# Variants of a minibinder against a Methanosarcina acetivorans GAF domain

The target is the GAF domain of the methyl sulfide methyltransferase-associated sensor from Methanosarcina acetivorans.

Target sequence: ASLKEITDFAREEAVRLTGSKLGYLAFMDAYESTLVMHSWSDSAMEECSIEDKQFVYPVKSMGLWGEAVRQRKPIITNDYPAPNPLKKGYPKNHVHLIRHLNIPVFDGKRIVAVAGVGNKEENYDESDVRQLTLLMQGMWQLIQ

Starting binder sequence: SMTVIELIALLIKVIPLIAELAKEKGLTDQQLLDAFNESYDLIAEKPENITFEQVEEMLRKKYP

Backbone model:
């Protein structure tokens, strides 16, 4: 199976397992300074052509989506529309986020990727964190 | 390949089991990852010979 097949499958399963409406996966460079959006859920594709667009984001300029990297832990935001100074430097207004969960994916001490899901009909909780973490750990092991 | 897809499919079925077990037994973050890694290793060795029920049995024996 190709890298694209594995990552697309993992993203889609992340959405399904957490009861979310959208999902994404971005890979980190070797210095933990830049994220490249790699895979988008089907619900996000209407705003972007996967084949025509690559989204490259410096971690320092990413808002809430980069917080998982900066804090090195999962971040749950169950009232995403609420005012939050961390909502800077990320794609704006292509999707109405209500609830958001993202996690860092580790290989040893290094963050190698960030995975996220959004708009679960109920609040995200620790069970969602556990499932997303395990799925992404498995994805990373398969890519190696 | 078909082998990789079959491994992924079984791992995906095991993920909710491990998450539920972690909640029920109060597993630490390290125990959560240990449970997954042991399941992954078991499945990856012989995917056509390992069933979901065998993985569940191993996990419940380890975390009674």
């Amino acid at each position: 199976a190709s890298l694209k097949e594995i990552t697309d499958f993992a993203r889609e399963e992340a959405v399904r397992l957490t009861g979310s409406k959208l999902g994404y996966l971005a890979f980190m460079d070797a210095y933990e300074s830049t994220l490249v959006m790699h895979s988008w859920s089907d619900s996000a594709m209407e705003e972007c052509s996967i084949e025509d667009k690559q989204f490259v984001y410096p971690v320092k300029s990413m808002g809430l989506w980069g917080e998982a990297v900066r804090q090195r832990k999962p971040i749950i935001t169950n009232d995403y529309p609420a005012p939050n100074p961390l909502k800077k430097g990320y794609p704006k207004n292509h999707v109405h986020l209500i609830r958001h969960l993202n996690i860092p994916v580790f290989d040893g001490k290094r963050i190698v990727a960030v995975a996220g899901v959004g708009n679960k009909e109920e609040n995200y909780d620790e069970s969602d964190v556990r499932q997303l973490t395990l799925l992404m750990q498995g994805m990373w092991q398969l890519i190696q | 390949s078909m082998t990789v897809i079959e491994l992924i499919a079984l791992l995906i079925k095991v993920i909710p089991l491990i998450a539920e077990l972690a909640k029920e037994k109060g597993l630490t973050d390290q125990q959560l990852l240990d449970a997954f890694n042991e399941s992954y290793d078991l499945i990856a060795e012989k995917p056509e010979n390992i069933t979901f029920e065998q993985v569940e049995e191993m996990l419940r024996k380890k975390y009674p």

All structures and binding effects described here are computed, and none has been measured.

(1) The F36S mutation is predicted to compromise affinity for the target. In the starting design, F36 on binder helix 2 lies against target L134, Q137 and G138. The serine variant cannot be placed reliably on the target, so its contacts are unknown. Because glycine has no side chain, target G138 probably leaves a shallow hollow that a ring can cover and serine cannot. The starting design remains the parent.

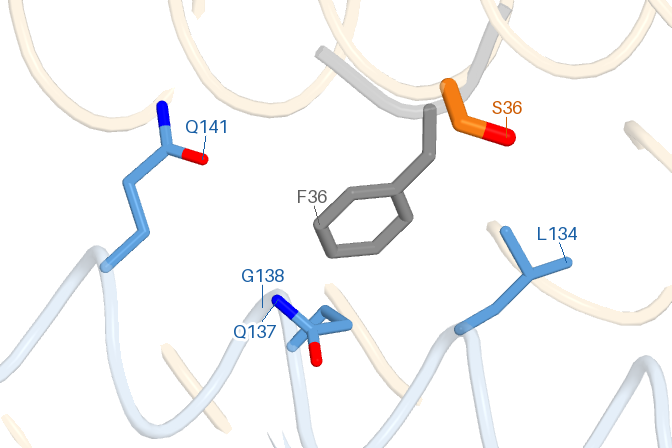
F36S with target L134, Q137, G138 and Q141; in all close-ups the old side chain is gray, the new one orange and target residues blue. Only one of the repeated predictions is pictured each time, with dashes for its possible hydrogen bonds; the discussion ignores those that don't recur across predictions.

(2) Relative to the parent, Y40F is predicted to bind better. This helix 2 position rests on target Q141 and L142 with either ring, so the contacts do not explain the improvement. Chemically, the mutation removes only a hydroxyl, leaving a less polar side chain beside the target leucine. Y40F is carried forward.

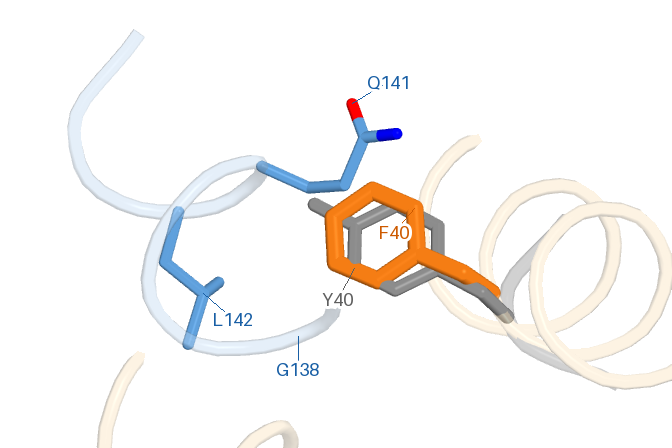
Y40F with target G138, Q141 and L142.

(3) For I12Q+I15H, the computed consequence for complex formation is a large loss. Both isoleucines sit on binder helix 1, where I12 meets target F9 and E13, and I15 meets target Q131, L134 and L135. No dependable bound arrangement emerges for the variant. A polar histidine plausibly suits the target leucines poorly, but the mutations are made together and the loss cannot be assigned to either. Neither is kept.

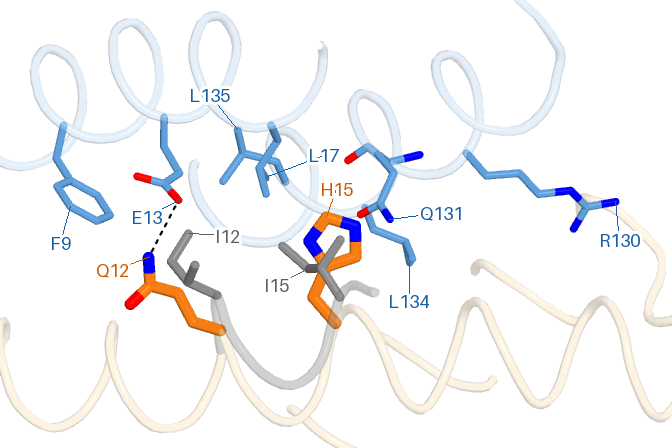
I12Q+I15H with target F9, E13, L17, Q131, L134 and L135.

(4) I8L can be called a narrow winner for predicted binding. On helix 1, I8 contacts target F9 and L142, and leucine keeps both while also reaching target A10. Nearby, binder V4 now touches target L142, and binder I5 touches target I6 and F9. Moving the side-chain branch away from the backbone may let this end of the helix settle more closely onto the nonpolar surface. I8L joins Y40F in the parent.

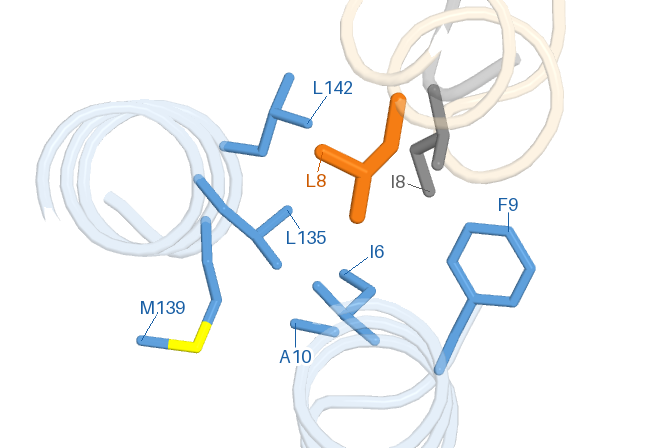
I8L with target I6, F9, A10, L135, M139 and L142.

(5) The F40Y mutation is predicted to leave affinity essentially unchanged. The restored tyrosine lies against target Q141 and L142, as phenylalanine does. The advantage of phenylalanine in design 2 therefore does not reappear with L8 present, suggesting that any penalty for the hydroxyl is small or depends on context. The parent retains F40.

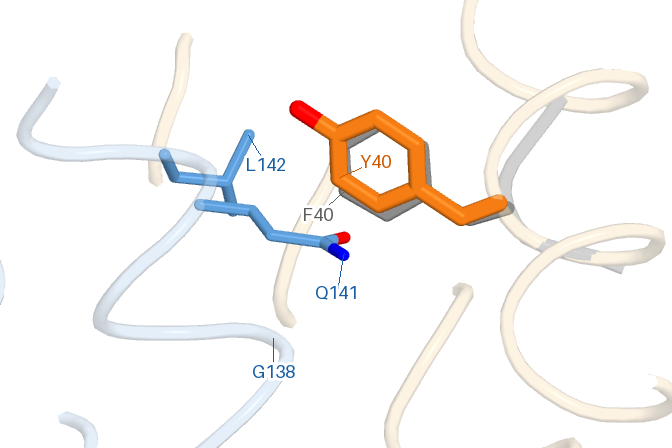
F40Y with target G138, Q141 and L142.

(6) Compared with the parent, I12S is predicted to bind far better. In the parent, I12 on helix 1 contacts target F9, L17 and L135, but also the charged E13. Serine gives up the nonpolar partners, stays against E13 and forms a hydrogen bond with it. A likely reading is that the target carboxylate is better served by a polar partner than by a hydrocarbon that screens it from water, even at the cost of some packing. I12S is carried forward.

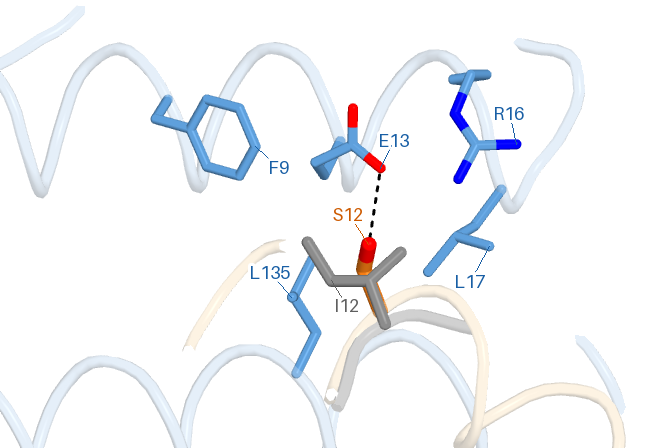
I12S with target F9, E13, R16, L17 and L135.

(7) With F40T, the modelled effect on complex formation is a large loss. Whereas F40 covers target Q141 and L142, threonine only grazes Q141. Binder I5 also loses target A1 and binder L32 loses target R130, although binder L8 gains target M139. Threonine is probably too short and polar to cover L142 from helix 2. The parent is unchanged.

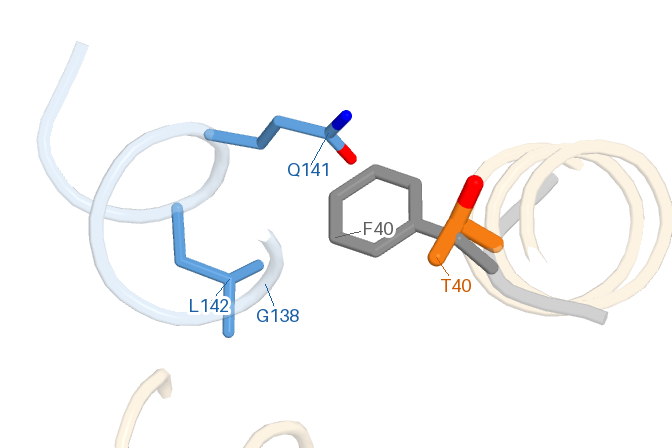
F40T with target G138, Q141 and L142.

(8) F36Y is best described as neutral for predicted binding. Phenylalanine rests on target L134, Q137 and G138, while tyrosine stays against L134 and hydrogen-bonds to the target backbone at L134 and G138. Other contacts shift in both directions: binder L11 gains target G138, for example, and binder L32 loses target L134. Together with design 1, this suggests that the bulk of the ring matters and that the added hydrogen bonding brings no net benefit. F36 is retained.

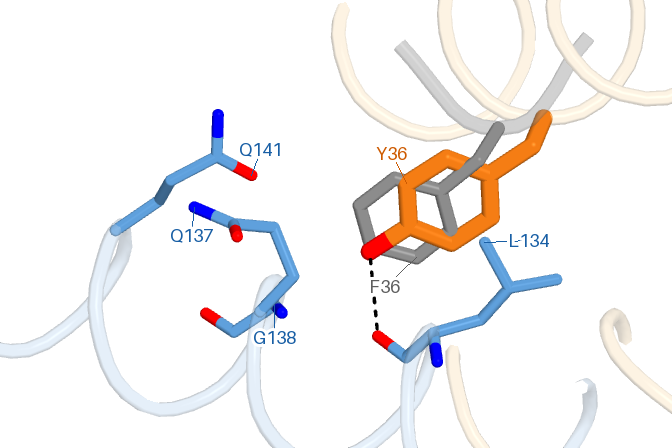
F36Y with target L134, Q137, G138 and Q141.

(9) The V55I mutation lowers predicted affinity for the target. Position 55 lies on binder helix 3, and neither side chain makes a persistent target contact. Binder F36 loses target G138, while binder L8 and L11 gain target M139 and G138, respectively, and binder S12 gains a hydrogen bond to target R16. These shifts do not readily explain the result, although the larger side chain might disturb packing between the binder's own helices. V55 is retained.

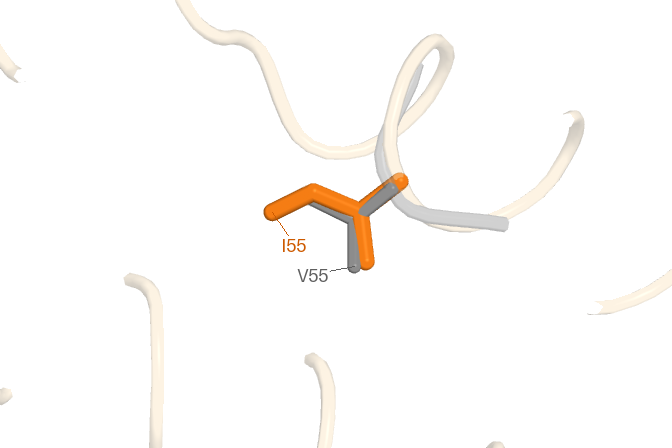
V55I, with no target residue near enough to be drawn.

(10) Against the parent, L7I+A19M is expected to bind better. Both positions are on helix 1, and residue 7 touches target L142 before and after. A19 reaches only target Q131, whereas the longer, flexible methionine extends across S127, R130 and Q131. In addition, binder D29 forms a salt bridge with target R130 and binder L8 gains target M139, while binder F36 loses target Q137. The wider reach of M19 is a plausible contributor, but neither mutation is tested alone. Both are carried forward.

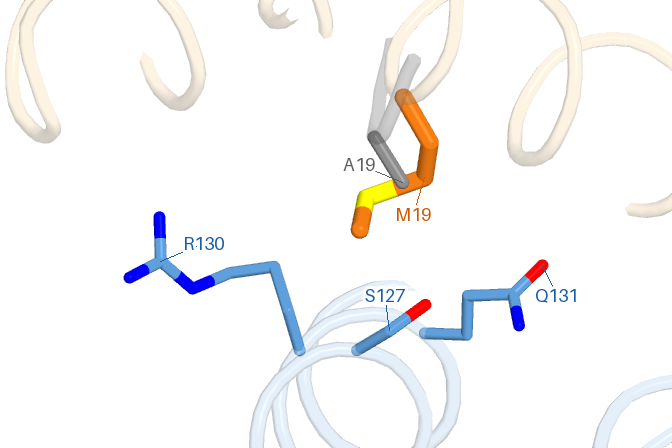
A19M with target S127, R130 and Q131.

(11) L32Q+F40Y makes no appreciable difference to computed complex formation. On helix 2, residue 32 exchanges nonpolar contact with target L134 for a hydrogen bond to target R130. Residue 40 lies against target G138, Q141 and L142 with either ring. Since F40Y alone is neutral on an earlier parent (design 5), the exchange at position 32 is probably about even as well. Neither mutation is kept.

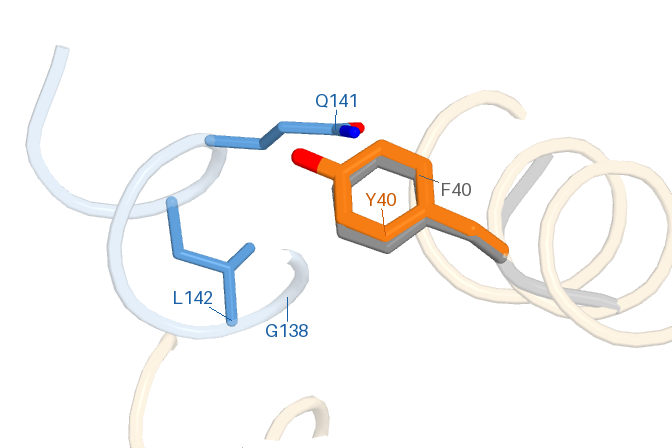
F40Y with target G138, Q141 and L142.

(12) S12T can be regarded as neutral for predicted binding. Threonine remains against target E13 and adds contact with target L17, but lacks the hydrogen bond that serine makes to E13. Binder L8 also loses target M139. That particular hydrogen bond thus appears dispensable, and the gain in design 6 may owe more to replacing a wholly nonpolar side chain beside the glutamate. The parent keeps S12.

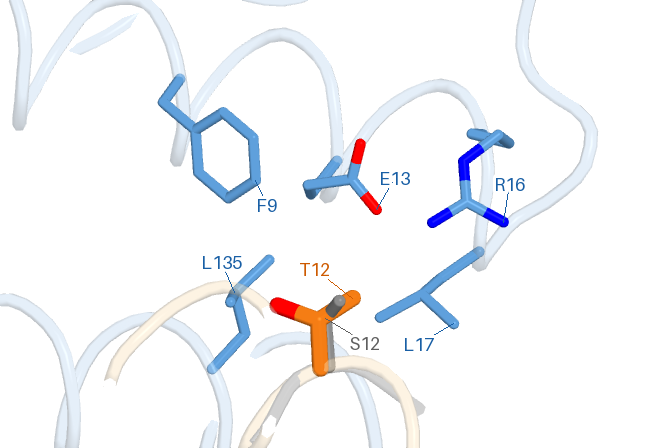
S12T with target F9, E13, R16, L17 and L135.

(13) The S12R mutation is predicted to preserve affinity without improving it. In place of serine's hydrogen bond, arginine forms a salt bridge with target E13 and lies along target E13, L17 and L135. Binder I15 gains target L17, while binder L32 and F36 lose target L134 and G138, respectively. Small size is evidently not required here, and the feature shared by serine, threonine and arginine is a polar group compatible with a neighboring carboxylate. S12 is again retained.

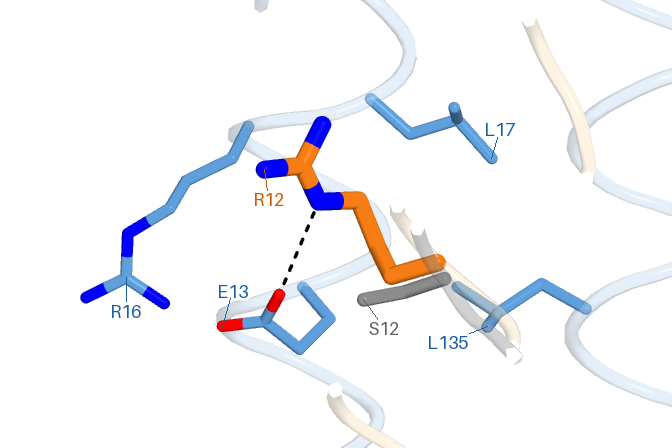
S12R with target E13, R16, L17 and L135.

(14) Relative to the parent, P16Y is predicted to bind slightly worse. P16 on helix 1 sits against target L17, whereas tyrosine finds no lasting partner on the target. Binder L32 also loses target L134, and binder F40 loses target G138. Although proline is usually unfavorable within a helix, its compact ring seems to fit this site somewhat better than a large aromatic group. The mutation is not kept.

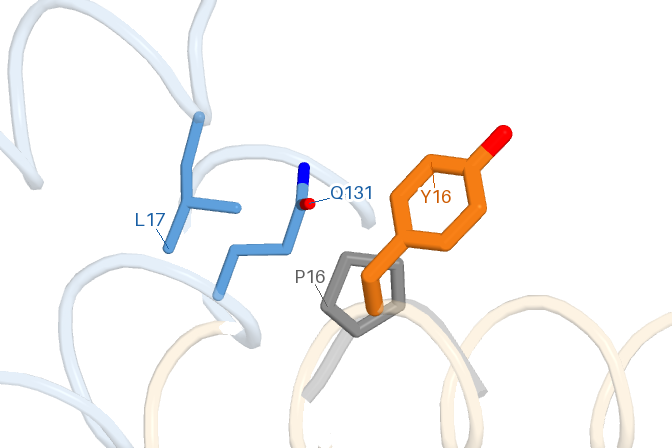
P16Y with target L17 and Q131.

(15) For L32E, modelled complex formation shows little difference. Glutamate trades leucine's contact with target L134 for a salt bridge to target R130. At the same time, binder D29 loses its own salt bridge to R130 and binder M19 loses target S127. The new charge pair appears to replace an existing one, which may be why it adds nothing. L32 is retained.

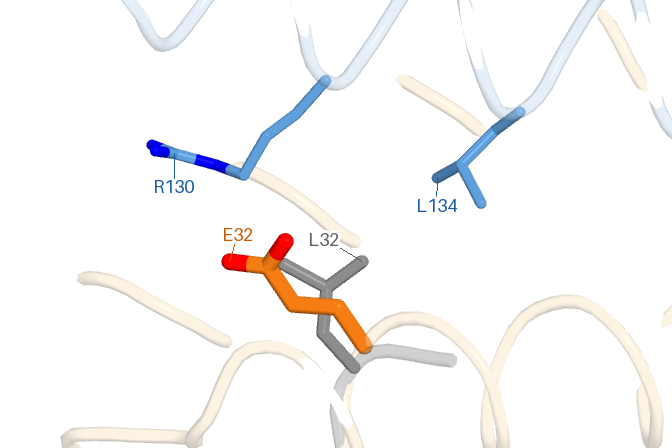
L32E with target R130 and L134.

(16) F40L rates as neutral for predicted binding. Leucine loses the ring's contact with target G138 but still covers target Q141 and L142. Considered alongside phenylalanine, tyrosine and threonine, it suggests that position 40 needs enough nonpolar bulk to reach L142, with no requirement for aromaticity. The parent is unchanged.

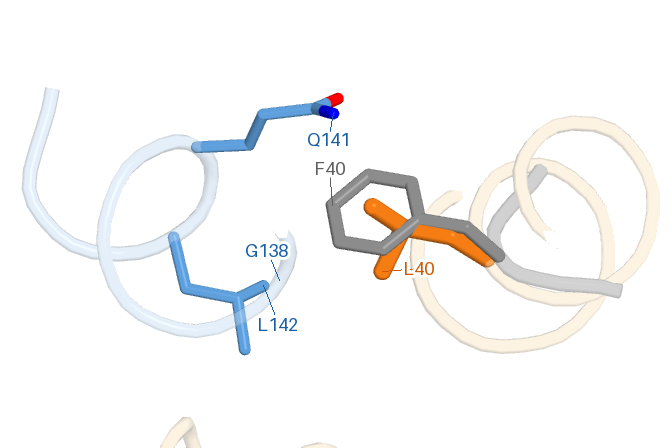
F40L with target G138, Q141 and L142.

The best design overall is design 10, which carries L7I+I8L+I12S+A19M+Y40F relative to the start. It is predicted to bind far better than the starting design, and its interface is modelled with confidence.

Final binder sequence: SMTVIEILALLSKVIPLIMELAKEKGLTDQQLLDAFNESFDLIAEKPENITFEQVEEMLRKKYP

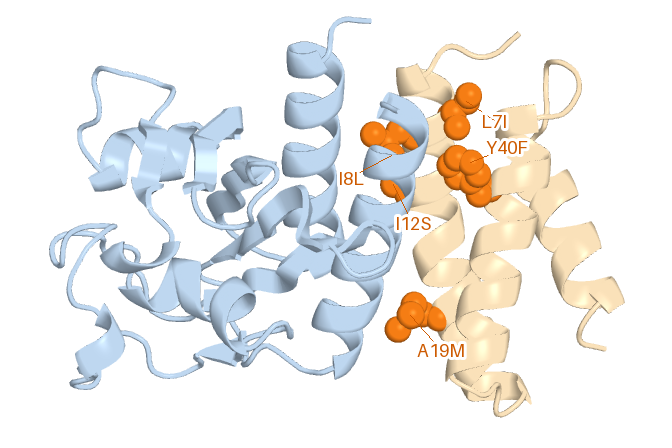
The final complex, with the target in pale blue, the binder in pale orange and side chains that differ from the start as orange spheres.

The predictions favor a binder that lays a largely nonpolar face of helices 1 and 2 across the target's helices. On binder helix 1, aliphatic residues at positions 4, 5, 7 and 8 cover the patch around target I6, F9 and L142, with leucine slightly preferred to isoleucine at 8. Binder I15 lies on target L134 and L135, and the compact P16 on target L17. Methionine at 19, favored in combination with isoleucine at 7, extends the interface toward target S127 and R130. Position 12 is the exception on this face: beside target E13, serine is strongly preferred to isoleucine, and threonine or arginine serves about as well as serine.

On binder helix 2, the predictions favor phenylalanine or tyrosine at 36, over target L134 and G138, and phenylalanine, leucine or, in the later parents, tyrosine at 40, over target Q141 and L142. Position 32 accepts either leucine against target L134 or a polar partner for target R130. The changes to avoid are small polar residues at 36 or 40, the I12Q+I15H pair, isoleucine at 55 despite its lack of steady target contact and, to a lesser degree, tyrosine at 16. A new hydrogen bond or salt bridge does not by itself raise predicted affinity, and should be weighed against the contacts it displaces.